# A nanobody against a Streptomyces DUF3618 protein

The target is a DUF3618 domain-containing protein from Streptomyces.

Target sequence: MGDTPRDKDKREKAEPAAESRDAAHRSQEITELEEEAMREAKRGTAESLDRALKAAERAAKLRRDSQT

Starting nanobody, numbered sequentially like the target: QVQLVESGGGSVQAGGSLRLSCAASGYLSSNAVVGWFRQAPGKEREGVAALSVGDGATYYADSVKGRFTVSLDNAKNTVYLQMNSLKPEDTALYYCAAIDFFRTPGGHVGNYLYWGQGTQVTVSA

Backbone model:
């Protein structure tokens, strides 16, 4: 067990608007996916490379969707 | 921003060799990983080989170990895939992709993802 859950409350809300809450949730999901991509890319197997790419692709899609 | 351009694909008979190139037009950091992927008609895309830019570490799918070699020429900013002892089941569209990792101002890991357009490899029996 090399990691602890990432749902730490550093992002405790001060009751932001619904749009701000959705943006914060997307930002957290992007962060988790990008960290997963690094972890998997460093594991050194073809299967972990596939997982790294899928995580990176999903993060990139979420970033594009949030920039409109 | 980085563009990736693959080249070196073609048709060969089983047992033959090809060398694919993935030229990067732009800077990839020492945290980047460059991977080769392939997709045959009717199949899912699969990882073939990868290289970590910073330390030169390489990784291979079991189906290609001992036959394929990935390498980096830093001076040309180009990653190669040397494919030996090719088999008909290696027939696919081959892509390179680069995942370039960085630290955000908030201390998290981010990445940029770059793709090539792909190069066709056809191996006849």
């Amino acid at each position: 067990m090399g990691d602890t859950p990432r749902d730490k409350d550093k992002r405790e809300k001060a009751e932001p608007a619904a749009e701000s809450r959705d943006a914060a949730h997307r930002s957290q999901e992007i962060t988790e996916l990008e960290e997963e991509a690094m972890r998997e890319a460093k594991r050194g197997t073809a299967e972990s490379l596939d997982r790294a790419l899928k995580a990176a692709e999903r993060a990139a899609k979420l970033r594009r969707d949030s920039q409109t | 921003q980085v563009q990736l351009v693959e080249s070196g694909g073609g048709s060969v008979q089983a047992g033959g060799s090809l060398r694919l190139s993935c030229a990067a037009s732009g800077y990839l950091s020492s945290n980047a990983v460059v991977g080769w992927f392939r997709q045959a008609p009717g199949k899912e895309r699969e990882g073939v080989a990868a290289l970590s830019v910073g330390d030169g570490a390489t990784y291979y799918a079991d189906s290609v170990k001992g036959r394929f070699t990935v390498s980096l020429d830093n001076a040309k900013n180009t990653v190669y895939l040397q494919m030996n002892s090719l088999k008909p089941e290696d027939t696919a569209l081959y892509y390179c992709a680069a995942i370039d990792f960085f630290r955000t101002p908030g201390g998290h890991v981010g990445n940029y993802l770059y793709w090539g357009q792909g190069t066709q490899v056809t191996v006849s029996a």

Nothing here is measured: all structures and effects on binding are a model's predictions.

## CDR3 and the target's helices

The first variant changes the binder's Ile99 to Arg and Leu113 to Pro. Ile99 rests on target Ala52 and Ala56, and Leu113 on target Leu53, Ala56 and Glu57. Introduced into the reference (the best design so far, initially the start), the pair is predicted to loosen binding greatly. No reliable pose emerges. Arginine may suit this nonpolar patch poorly, and proline may distort CDR3.

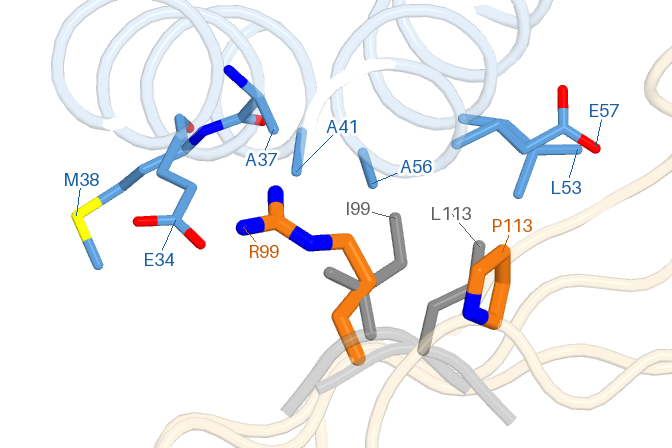
Ile99 to Arg and Leu113 to Pro near target Leu53, Ala56 and Glu57, overlaid on the earlier pose, with old side chains gray, new ones orange and target residues blue. The close-ups each come from a single predicted structure, whose polar contacts are dashed; some don't hold up in repeat predictions, and the text doesn't count them.

Next come Ile99 to Trp, against the same two alanines, and Gly110 to Ser, which only grazes target Glu34. This binder is expected to underperform the reference. Its placement is uncertain, though tryptophan may be too bulky here.

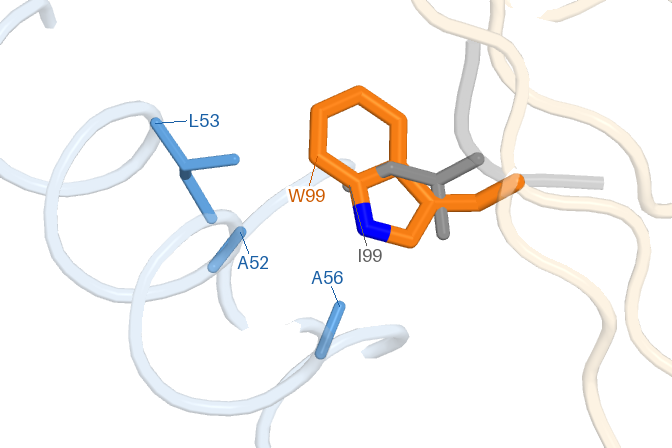
Ile99 to Trp beside target Ala52, Leu53 and Ala56.

Phe101 covers target Ala37, Met38 and Ala41, while Asn111 touches target Glu34. Changing Phe101 to Met and Asn111 to Ser reduces predicted affinity. There is no dependable structure, but flexible methionine might cover this surface less well than a flat ring.

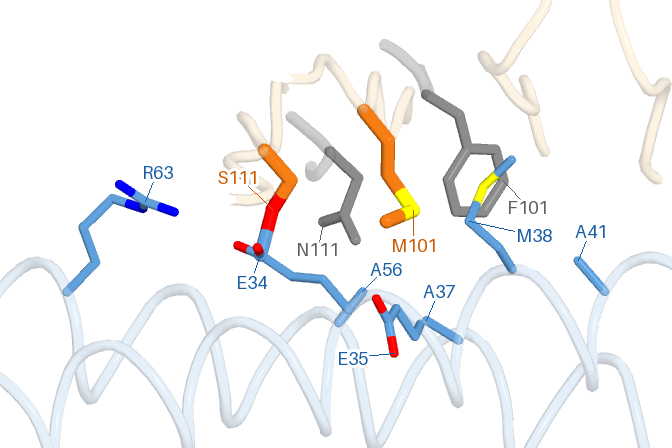
Phe101 to Met and Asn111 to Ser near target Glu34, Ala37, Met38 and Ala41.

Consider Gly35 to Lys with Val109 to Leu. The CDR1 glycine brushes target Leu49, and the valine contacts target Met38. The prediction is much weaker binding, with no clear pose. One possibility is that lysine brings bulk and charge into a confined, nonpolar space.

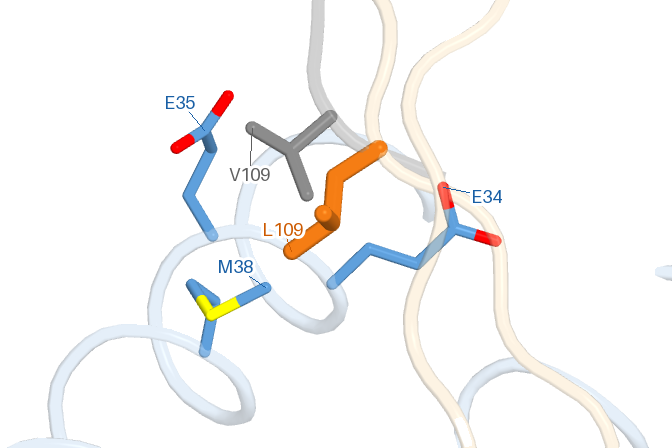
Val109 to Leu beside target Glu34, Glu35 and Met38.

Ala97 to Ile enlarges a residue just reaching target Leu53, while Phe101 to Val removes the ring over target Met38. When both are modelled, the complex is destabilized. The geometry is unresolved, but valine may be too short to span the patch.

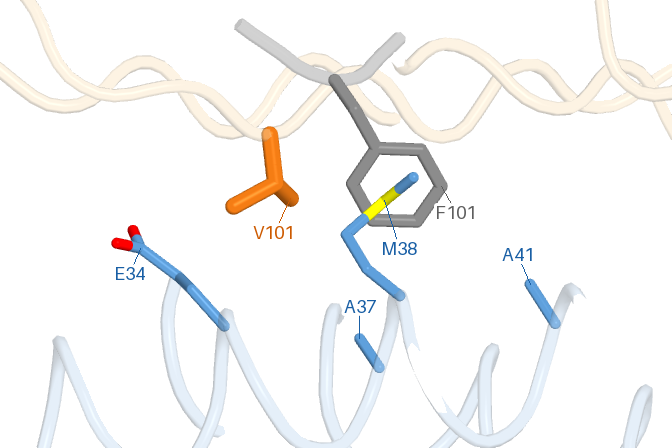
Phe101 to Val near target Ala37, Met38 and Ala41.

## CDR2 and the residues around the core

In CDR2, Ala50 contacts target Leu49, and Tyr59 lies against target Gly44, in a loop. Ala50 to Pro with Tyr59 to Trp loosens predicted binding. Proline retains its contact, and tryptophan keeps Gly44 while adding a hydrogen bond to its backbone. However, Ile99 loses target Ala56, suggesting a shift that outweighs the local gain.

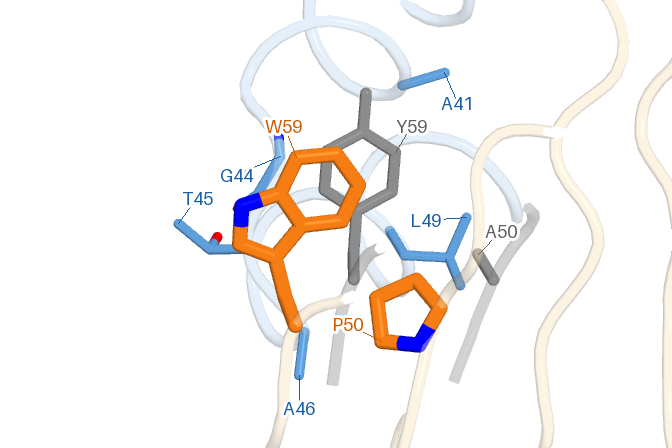
Tyr59 to Trp and Ala50 to Pro beside target Gly44, Thr45, Ala46 and Leu49.

Another variant combines Ala97 to Leu, at the edge of target Leu53; Phe101 to Met, over target Met38; and Leu113 to Phe, against target Leu53, Ala56 and Glu57. It is predicted to fall short of the reference. Without a trustworthy pose, crowding and loss of the Phe101 ring remain competing explanations.

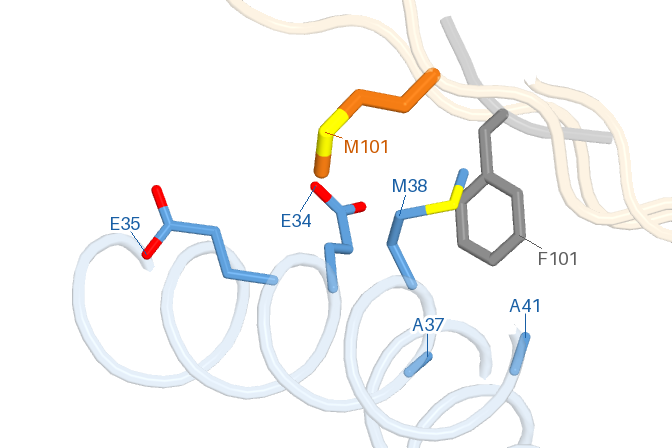
Phe101 to Met near target Ala37, Met38 and Ala41.

Gly35 to Ala and Gly110 to Arg add side chains near target Leu49 and Glu34, respectively, while Phe101 to Leu alters the contact with target Met38. Together they reduce computed affinity and leave the pose uncertain. Arginine could pair with the glutamate, but the other substitutions might mask any benefit.

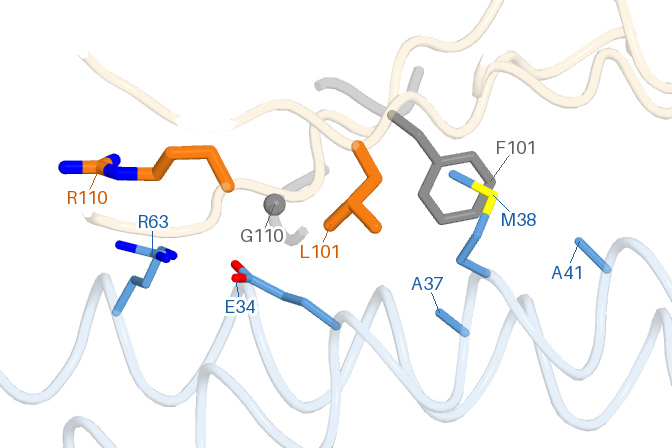
Phe101 to Leu and Gly110 to Arg near target Glu34, Met38 and Arg63.

Now take His108 to Thr and Val109 to Arg, whose original residues touch target Thr31 and Met38. The model expects weaker binding and cannot place the binder firmly. A charged side chain may be a poor replacement for valine against methionine.

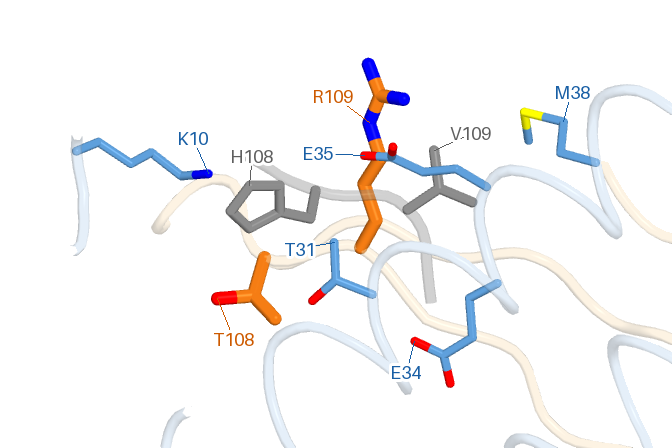
Val109 to Arg and His108 to Thr near target Thr31, Glu34 and Met38, overlaid on the earlier pose.

Gly35 to Tyr, Tyr59 to Thr and His108 to Tyr alter residues beside target Leu49, Gly44 and Thr31, respectively. With all three, the modelled complex is less stable. No convincing pose explains this, although a ring at position 35 could cause crowding.

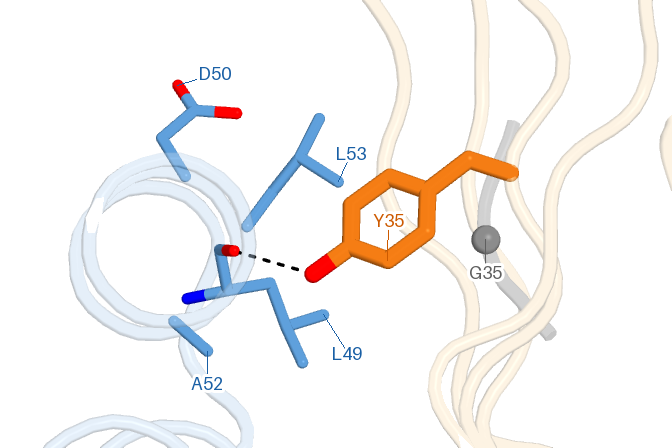
Gly35 to Tyr beside target Leu49, Asp50, Ala52 and Leu53.

Phe101 to Tyr and Val109 to Lys change both residues on target Met38, and His108 to Gln changes the one on target Thr31. In the reference, these substitutions loosen predicted binding. The contacts cannot be read reliably, but added polarity around the methionine is a plausible cost.

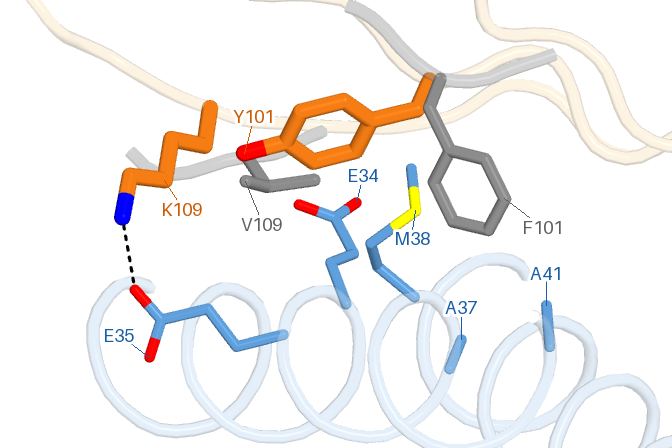
Phe101 to Tyr and Val109 to Lys near target Ala37, Met38 and Ala41.

## The Gly44 loop and the Glu34 side of the target

The binder's Tyr59 touches target Gly44, and Asn111 touches target Glu34. A binder with Tyr59 to Asn and Asn111 to Leu is predicted to outbind the reference, and replaces it. Asn59 contacts target Gly44 and Thr45 and hydrogen-bonds to the backbone of target Ala46. Leu111 keeps Glu34 and reaches target Ala56. A small amide plausibly suits the loop's exposed backbone, though either substitution could supply the gain.

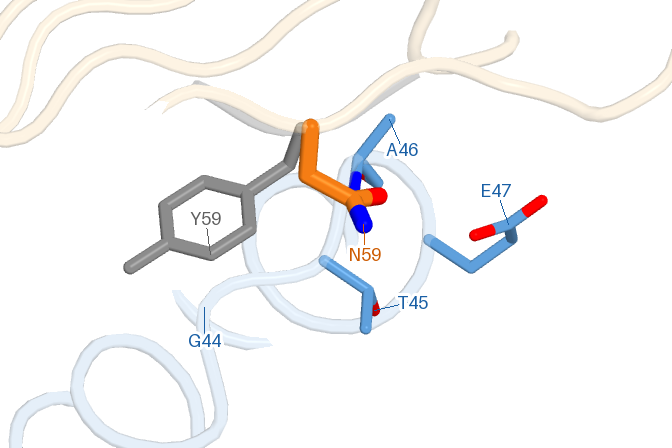
Tyr59 to Asn beside target Gly44, Thr45 and Ala46, with the old binder overlaid on the new pose.

Next are Ala50 to Ile, against target Leu49, and Gly110 to Arg, at the fringe of target Glu34. The pair enhances predicted affinity and is carried forward. Ile50 adds contacts with target Gly44 and Thr45. Arg110 forms a salt bridge with Glu34 and lies against target Arg63, despite their like charges, while Leu111 gains a backbone hydrogen bond to Glu34. These additions probably outweigh the repulsion. Arg110 also appeared in a weaker variant, so its companions matter.

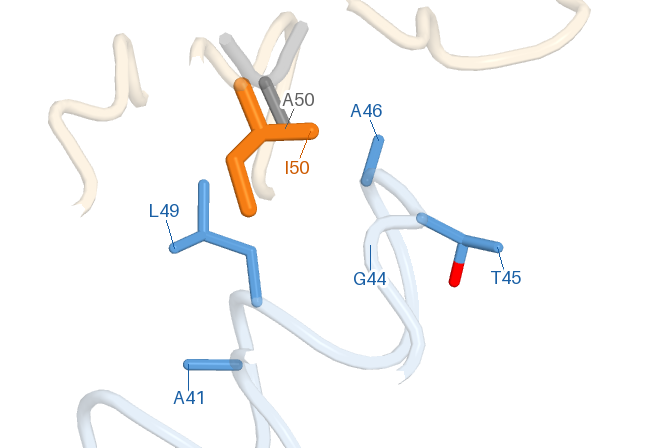
Ala50 to Ile beside target Gly44, Thr45 and Leu49.

On this reference, try Gly35 to Thr, bordering target Leu49, and Phe101 to Val, over target Ala37, Met38 and Ala41. The forecast is far weaker binding, without a settled pose. Crowding at one site and lost coverage at the other could both contribute.

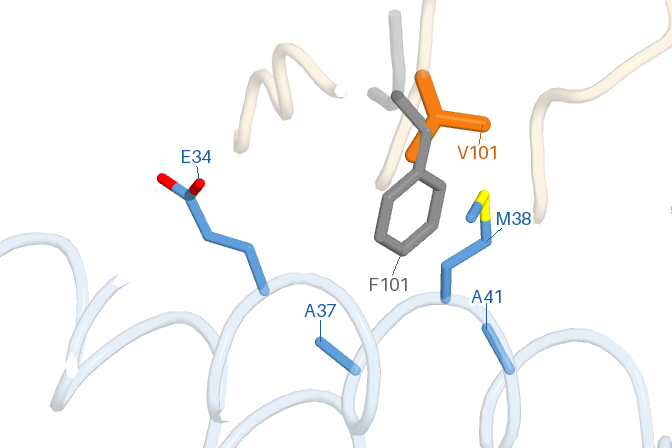
Phe101 to Val near target Glu34, Ala37, Met38 and Ala41.

Gly35 to Gln revisits the position near target Leu49, alongside Ile50 to Met, where isoleucine touches target Gly44, Thr45 and Leu49. Modelling them destabilizes the complex. Gln35 contacts Leu49 and hydrogen-bonds to its backbone, but Met50 retains only Leu49. Asn59 switches its hydrogen bond from target Ala46 to Gly44. In the binder's framework, Phe37 loses Leu49 and Gly47 loses its backbone hydrogen bond to target Asp50. The new side chains seem to displace existing contacts.

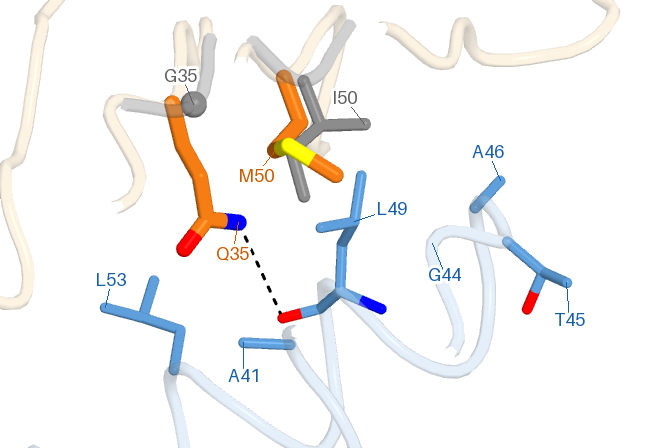
Ile50 to Met and Gly35 to Gln near target Gly44, Thr45, Ala46 and Leu49.

The next substitutions are Val33 to Glu, Arg110 to Asp and Leu111 to Arg. Val33 rests on target Ala41, Arg110 engages target Glu34 and Arg63, and Leu111 contacts target Glu34 and Ala56. They are predicted to loosen binding sharply, and no credible pose results. Aspartate may repel Glu34, while the other two put charges against alanines.

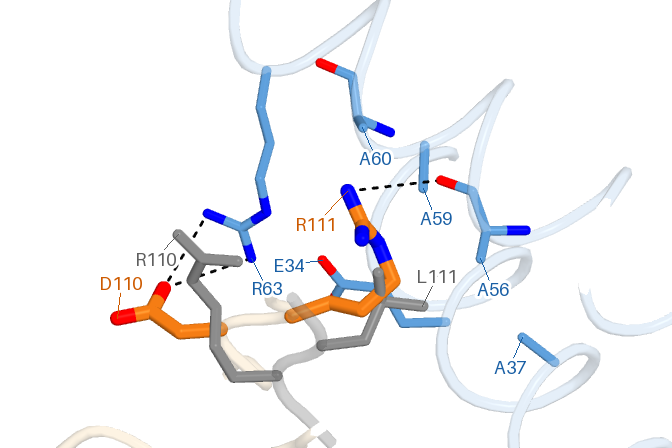
Leu111 to Arg and Arg110 to Asp near target Glu34, Ala56 and Arg63.

## Across the helical face

Val33 to Ile, Asn59 to His and Phe101 to Tyr are conservative changes at target Ala41, the Gly44 loop and the Met38 patch, respectively. This binder is expected to trail the reference by a wide margin. His59 preserves the loop contacts, but Ile33 only skims target Ala41 and Leu49, and Tyr101 keeps Met38 alone. Leu111 gains target Ala37, while Ile99 loses target Ala56. Poorer packing on the alanines is a likely cause.

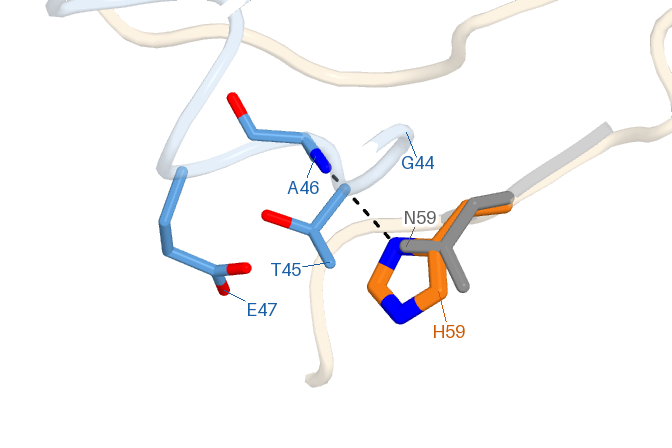
Asn59 to His beside target Gly44, Thr45 and Ala46.

Now combine Ile50 to Ala, Leu111 to Ser and Leu113 to Tyr. Ile50 touches target Gly44, Thr45 and Leu49; Leu111, target Glu34 and Ala56; and Leu113, target Leu53, Ala56 and Glu57. The substitutions enhance predicted affinity and are kept. Ala50 makes only light contact, Ser111 hydrogen-bonds to Glu34 through both backbone and side chain, and Tyr113 trades Leu53 for target Ala60.

Elsewhere, binder Val33 gains target Leu49, Phe37 gains target Asp50, and Arg45 forms a salt bridge with that aspartate. Three contacts disappear: binder Arg45 with target Leu53, Gly47 with target Asp50, and Asn59 with target Gly44. The gain may reflect a resettling of the whole interface, particularly since Ser111 earlier appeared in a weaker variant.

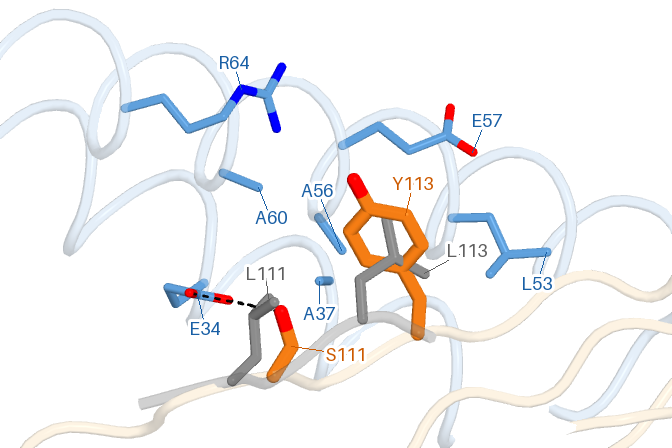
Leu113 to Tyr and Leu111 to Ser near target Glu34, Ala56, Glu57 and Ala60.

## What the target asks of a binder

This last variant is the best overall, predicted to bind far better than the start and with a confidently modelled interface. It differs from the start by Tyr59 to Asn, Gly110 to Arg, Asn111 to Ser and Leu113 to Tyr.

Final sequence: QVQLVESGGGSVQAGGSLRLSCAASGYLSSNAVVGWFRQAPGKEREGVAALSVGDGATNYADSVKGRFTVSLDNAKNTVYLQMNSLKPEDTALYYCAAIDFFRTPGGHVRSYYYWGQGTQVTVSA

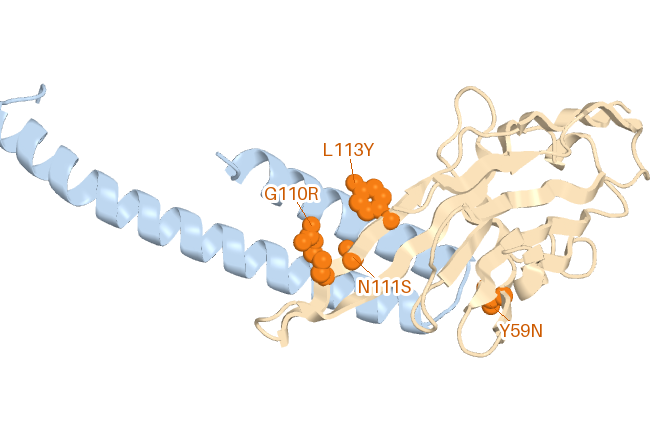
The final complex, with the target pale blue, the binder pale orange and side chains that differ from the start as orange spheres.

The predictions favor a closely fitted nonpolar core. Binder Phe101 and Val109 cover the target's Met38 patch, while Val33, Phe37, Ile99 and Trp115 together cover target Ala41, Leu49, Ala52 and Leu53.

Around that core, they favor polar partners: Asn59 for the target's loop backbone, Ser111 for target Glu34, Arg45 for target Asp50 and Glu57, and the ring of Tyr113 along target Ala56, Glu57 and Ala60. Arg110 is less certain, since it ends up beside target Arg63 without its earlier salt bridge.

They argue against replacing the binder's Gly35 or Phe101, adding bulk at 97 or 99, and putting charges at 33, 99 or 109. Because every variant combines substitutions, these preferences are inferences, and no single change is shown to be decisive.